# A nanobody against a Roseateles lipase modulator

Target, the lipase modulator from Roseateles (possibly one domain of it): MDEATRLDVEKLFSLNEPAARVRKQRMLEASLPPDAAREFAALMSRYDHYQEAQFQQLPPGEAAHSRADAMAQFDRLRALRVQYFGALLAERLYGAEEAQQLKLLAQFPIDPRP

Starting nanobody, numbered sequentially along the chain: QVQLQESGGGLVQPGGSLRLSCAASGRTFGILAMSWFRQAPGKEREFVAVALVAINANFYADSVQGRFTVSRDDAKNTVYLQMNSLKPEDTAVYYCAIVQFRDRDSTYTYWGQGTQVTVSA

All structures and binding effects here are computed predictions, not laboratory measurements.

## Mutant 1: N56A

The starting nanobody is the first working design. Its N56, in CDR2, hydrogen-bonds to the target's L58 and P59 backbone, A64 and Q73, and rests against P60 and A63. N56A is predicted to diminish binding greatly. Alanine keeps only the P60 contact and the backbone bond to A64, and its neighbours loosen too. The asparagine amide probably anchors CDR2 to this target loop.

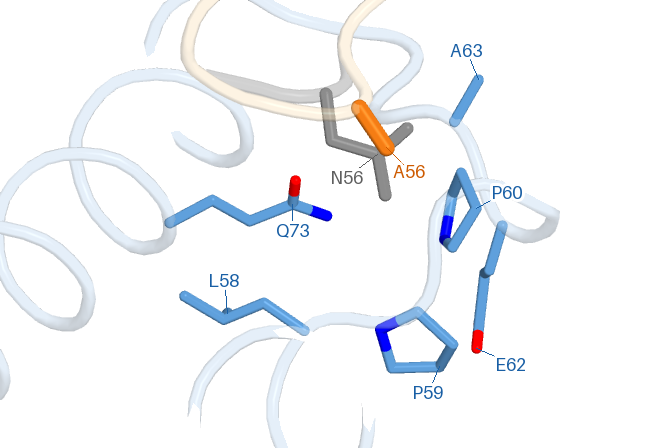
N56A beside target L58, P59, P60 and Q73, with the old side chain gray, the new one orange and target residues blue. The close-ups each come from a single predicted structure, whose polar contacts are dashed; the description keeps to bonds found in a majority of the models.

## Mutant 2: N56P/F59Y/R104F

Besides N56, this mutant replaces binder F59, which lies against target H65, S66, R67, L105 and F108, and CDR3's R104, which touches target A96. It scores far below the working design, and no reliable binding arrangement emerges. Proline lacks both the side-chain amide and a backbone NH, a plausible cause, though the edits cannot be separated.

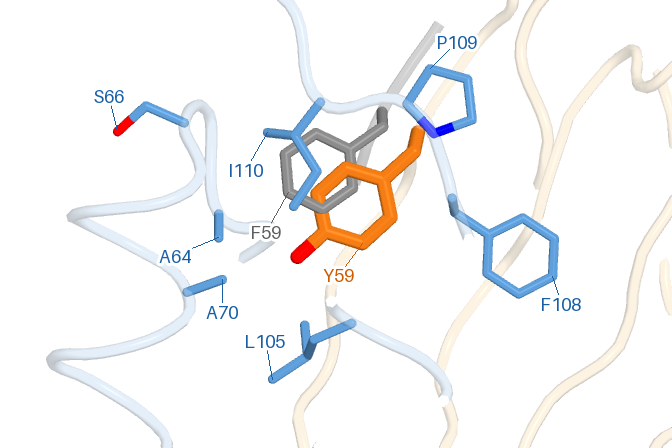
F59Y near target S66, L105 and F108.

## Mutant 3: N58Y/F59E

Binder N58 touches target A63 and pairs its backbone with A64, while F59 bridges the target's H65 loop and L105 and F108. Predicted affinity is lower. Tyrosine adds target H65, but glutamate retains only F108 and the nanobody shifts. A carboxylate may be a poor substitute for a ring on this partly hydrophobic surface.

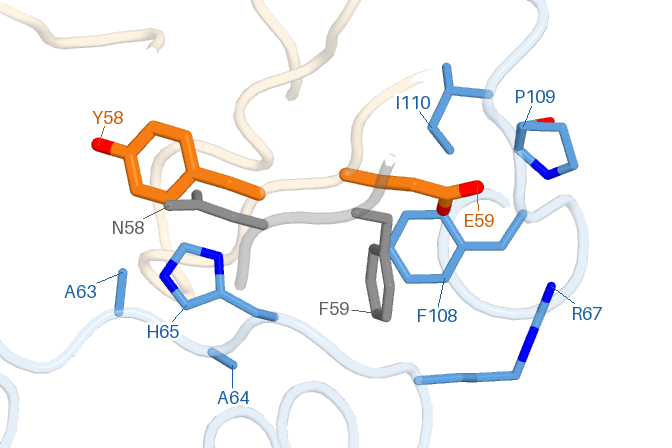
N58Y/F59E near target A63, H65 and F108.

## Mutant 4: V99A/R104E

In CDR3, V99 touches target L104, and R104 touches target A96. The mutant scores about level with the working design, which is retained. Alanine still reaches target L104, while glutamate finds no lasting partner. Neither original side chain seems essential here.

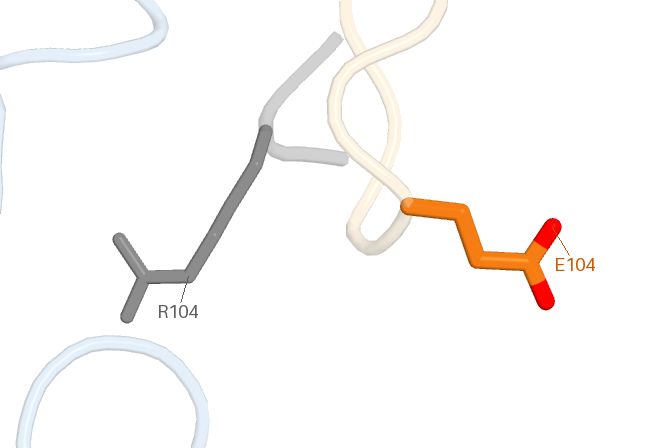
R104E, with the old binder overlaid on the new pose and no target residue near enough to draw.

## Mutant 5: N58I/R104P

Binder N58 meets target A63 and A64, and binder R104 meets A96. Predicted affinity is essentially unchanged, and neither edit is kept. Isoleucine preserves the A64 pairing and adds packing and a backbone bond at target H65, while proline only grazes A96. Position 58 probably tolerates the swap because it bonds through its main chain.

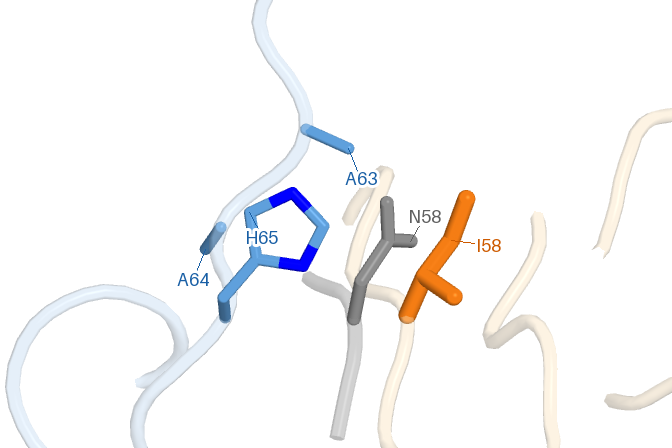
N58I beside target A63, A64 and H65.

## Mutant 6: N58W/F101S

Binder N58 is replaced again, along with CDR3's F101, whose ring covers target A96, E97 and Q100. The mutant is inferior by the score. Tryptophan makes the same contacts as isoleucine did, but serine merely brushes Q100, and CDR2 loses its bonds to target Q73. The missing ring may matter, although tryptophan's bulk could also disturb the loop.

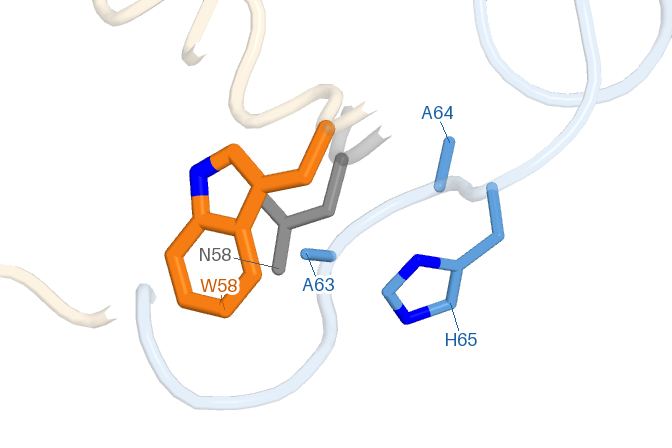
N58W beside target A63, A64 and H65.

## Mutant 7: A54R/N58I

Binder A54, in CDR2, sits loosely near target Q54, L58, L77 and Q101, and N58 lies along A63 and A64. This pair is predicted to boost binding and enters the working design. Arginine forms salt bridges with target E10 and E97, despite nearby R6, and isoleucine adds a backbone bond to H65. Charge pairing is a likely contributor, but neither edit is tested alone.

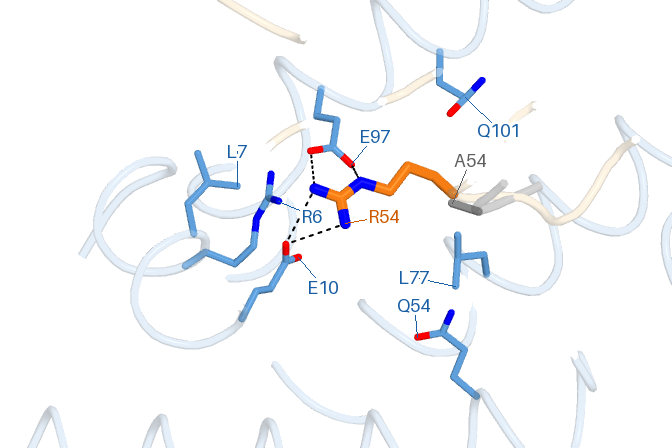
A54R among target R6, E10 and E97.

## Mutant 8: A33Y/V50R/D105L

Binder A33, in CDR1, grazes target L104; V50, in CDR2, rests on F108; and D105, in CDR3, skims Q100 and K103. The mutant scores far below the working design. Tyrosine presses on target L104, arginine moves to I110 and leucine gains nothing, while binder I55 loses target Q73 and Q101. The added bulk may displace CDR2.

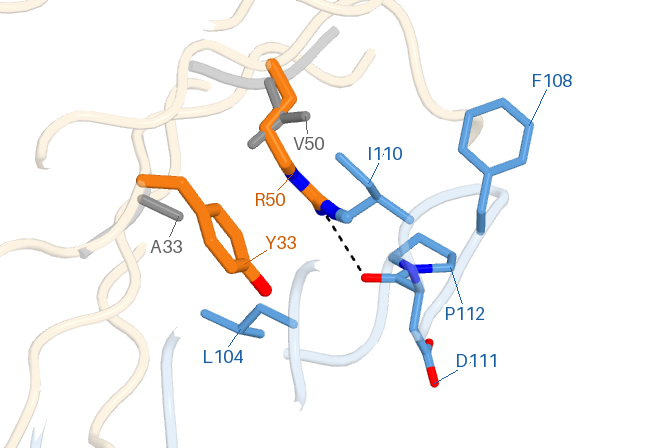
A33Y/V50R near target L104, F108 and I110.

## Mutant 9: F29N/I58D/R104E

Binder F29, in CDR1, touches target K11, and I58 follows A63 to H65. Binder R104 now contacts A96 and Q100 and forms a salt bridge with E91. The edits are predicted to diminish binding. Aspartate keeps the contacts at 58, but the K11 contact and the salt bridge disappear. Either loss could contribute, though R104E was tolerated in mutant 4.

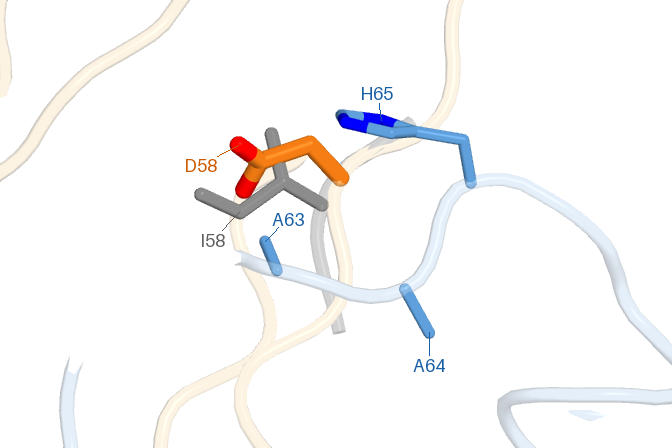
I58D beside target A63, A64 and H65.

## Mutant 10: F29S/V50R/F59H

Binder F29 touches target K11, V50 touches F108, and F59 spans H65 to R67, A70, L105 and F108. The mutant is superior by the score and becomes the working design. The nanobody shifts: arginine hydrogen-bonds to target Q107, histidine settles on F108 and P109, and serine hardly reaches L7. Since V50R also appeared in mutant 8, its value may depend on its neighbours; the contacts do not clearly explain the gain.

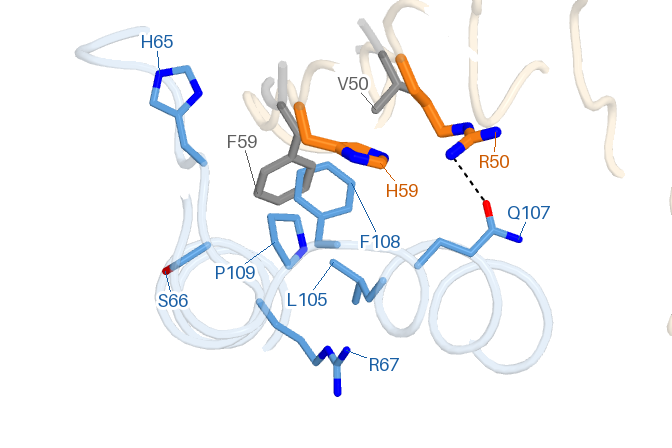
V50R/F59H near target Q107, F108 and P109.

## Mutant 11: H59Y

Binder H59 rests on target F108 and P109. With tyrosine there, predicted affinity is lower. The larger ring keeps both partners, although binder A33 loses target L104. Histidine may fit this arrangement more closely, but the contacts offer little explanation.

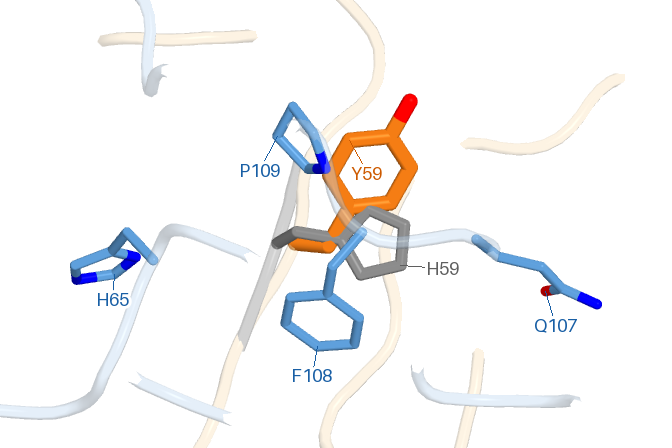
H59Y beside target F108 and P109.

## Mutant 12: L32I/I58P/R102N

Binder L32, in CDR1, lies on target E97, Q100 and L104; I58 bonds to A64 and H65; and R102, in CDR3, brushes L7. The mutant is far inferior by the score. Isoleucine adds target Q101 and asparagine makes no stable contact. Proline loses both backbone bonds, and the nanobody shifts. Unlike the other residues tried at 58, proline has no NH to donate, which probably breaks the pairing.

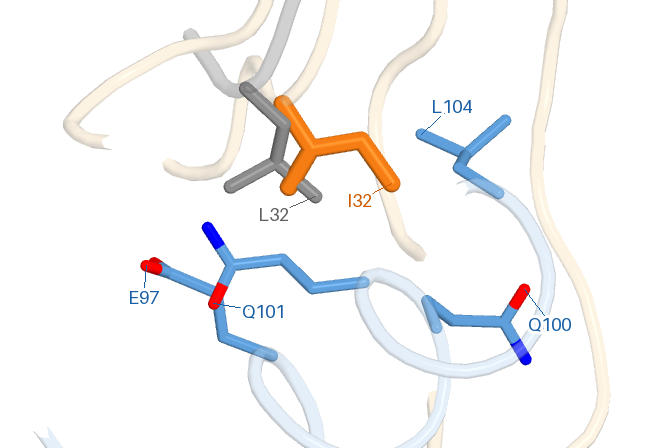
L32I among target E97, Q100, Q101 and L104.

## Mutant 13: L32I/R50V/R102S

Binder L32 and R102 change again, together with R50, which hydrogen-bonds to target Q107. The mutant scores below the working design. Isoleucine trades target E97 for Q101, and neither valine nor serine holds a contact. The lost Q107 bond may count, but here and in mutant 12 binder A33 also leaves target L104, so L32I may share responsibility.

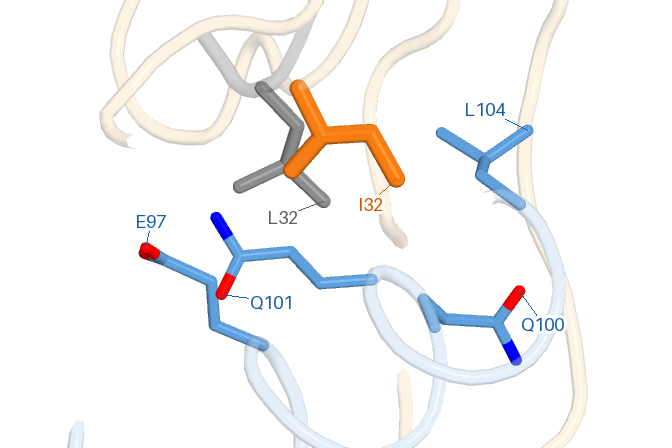
L32I near target E97, Q100, Q101 and L104.

## Mutant 14: S29W

Binder S29 makes only glancing contact with target L7. Tryptophan is predicted to boost binding and joins the working design. Its indole lies across target L7, E10 and K11. The broad ring probably buries the leucine and the nonpolar stems of the two charged residues, surface that serine leaves open.

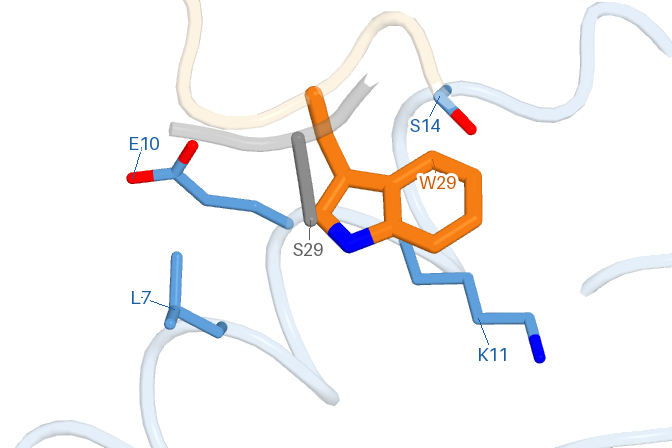
S29W against target L7, E10 and K11.

## Mutant 15: R54L/R104Y

Binder R54 pairs with target E10 and E97 and touches Q101, while R104 now scarcely reaches target E3. Predicted affinity is much lower. Tyrosine packs against E3, but leucine retains only Q101. Position 104 has tolerated other changes, so the lost salt bridges are the likelier cause.

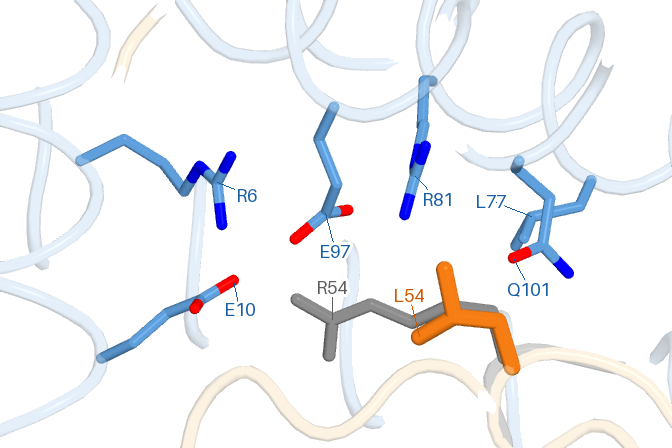
R54L among target E10, E97 and Q101.

## Mutant 16: R54I/I55T

Binder R54 is replaced along with I55, which nestles among target A70, Q73, F74 and L77. The pair is predicted to diminish binding sharply. Isoleucine at 54 reaches target F74, threonine only skims Q73, and the nanobody shifts. Removing charge pairing and hydrophobic packing together probably leaves CDR2 poorly seated.

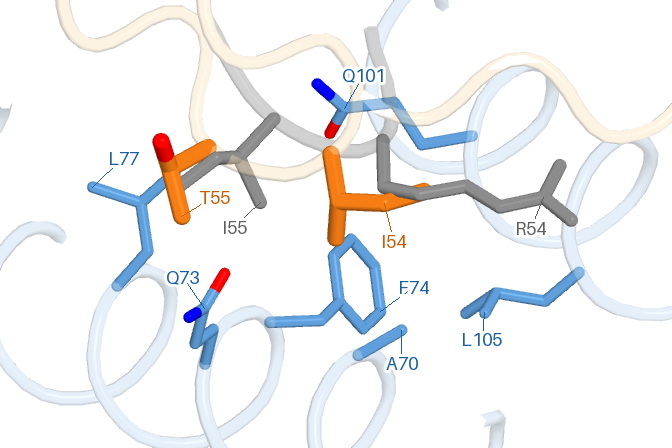
R54I/I55T near target Q73, F74 and L77, with the old binder overlaid on the new pose.

## Mutant 17: R27M/R50S/L52W

Binder R27, in CDR1, grazes target L7, and R50 now only brushes L104 and Q107. Binder L52, in CDR2, sits on target L104, L105 and F108. The mutant scores far below the working design. Methionine and serine contact little, while tryptophan extends to target Q101 and I110. Binder W29, A57 and H59 each lose a contact, suggesting that the indole may wedge the surfaces apart.

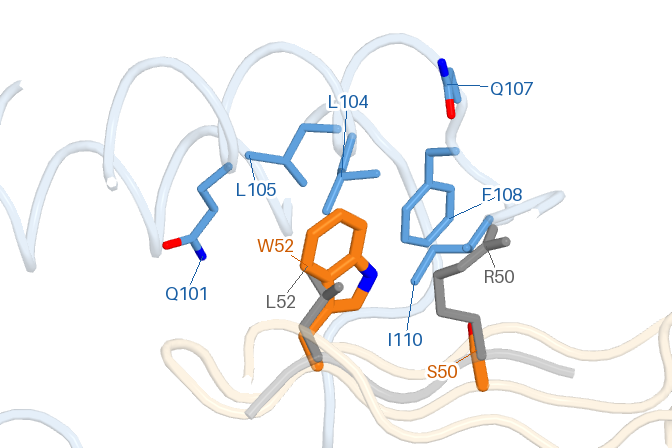
R50S/L52W near target L104, L105, F108 and I110.

## Mutant 18: L32W/I55V/I58L

Binder L32 touches target E97 and L104, I55 fills the patch around F74, and I58 follows A63 to H65. The mutant is far inferior by the score, with no dependable docking arrangement. Tryptophan could crowd the target helix and valine could underfill its patch, but there are no contacts to test either idea.

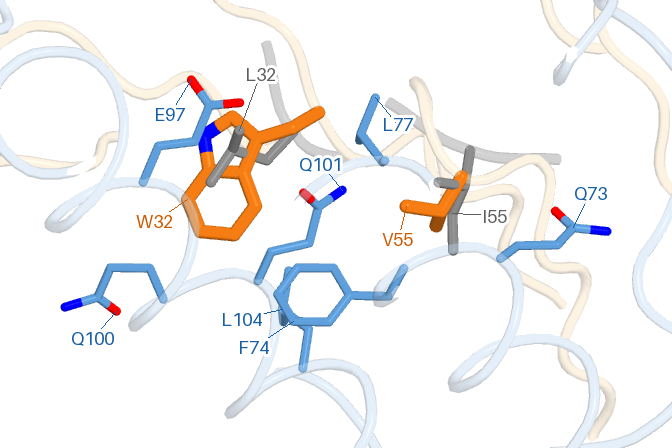
L32W/I55V near target F74, L77, E97 and L104.

## Mutant 19: L52E

Binder L52 lies on target L104, L105 and F108. Glutamate is predicted to diminish binding. It gains a hydrogen bond to target Q101 but loses L104. That bond probably cannot repay the cost of burying a charge among hydrophobic side chains.

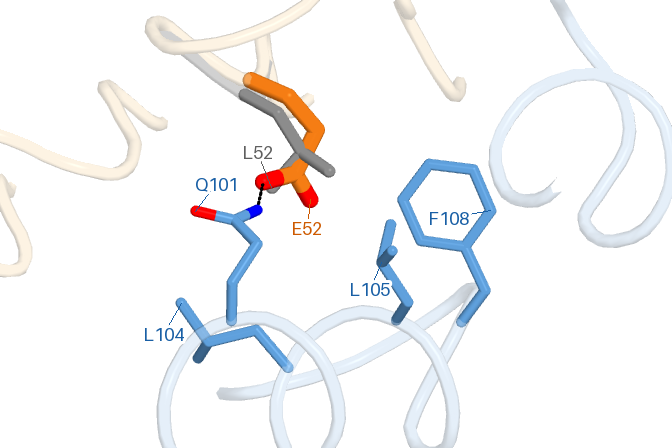
L52E among target Q101, L104, L105 and F108.

## The resulting design

Mutant 14 is the best overall. It carries F29W/V50R/A54R/N58I/F59H, scores far above the starting nanobody and has a confidently predicted interface.

Final sequence: QVQLQESGGGLVQPGGSLRLSCAASGRTWGILAMSWFRQAPGKEREFVARALVRINAIHYADSVQGRFTVSRDDAKNTVYLQMNSLKPEDTAVYYCAIVQFRDRDSTYTYWGQGTQVTVSA

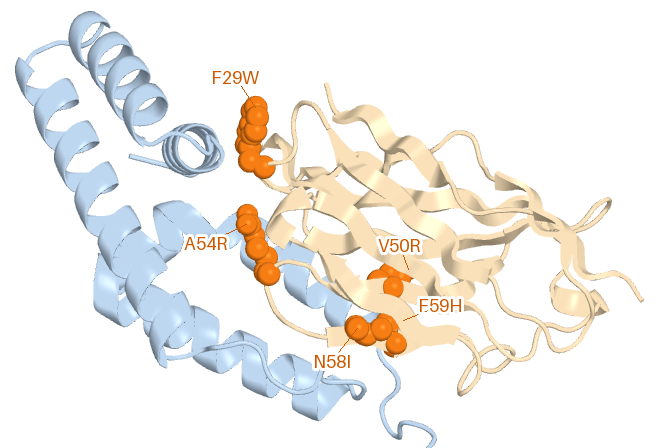
The final complex, with the target pale blue, the binder pale orange and side chains that differ from the start as orange spheres.

## What this target wants

The predictions favor an interface centred on CDR2. Binder position 52 suits a medium-sized hydrophobic side chain against target L104, L105 and F108, and 55 suits isoleucine beside F74 and L77. Arginine at 54 reaches target E10 and E97. Asparagine at 56 holds the target loop, while 58 tolerates some variety provided its backbone can pair with A64. At 59, histidine is preferred to tyrosine in the design that carries R50.

Around this core, the predictions favor tryptophan at binder position 29 over target L7, E10 and K11. Less directly, they support keeping binder L32 and the ring of F101, both against the target helix bearing E97.

They disfavor alanine at 56 and a buried charge at 52. Evidence from combined edits also argues against proline at 56 or 58, aliphatic replacements for R54 and extra bulk at 32, 33 or 52. Added contacts alone do not ensure higher predicted affinity, especially when neighbouring residues lose theirs.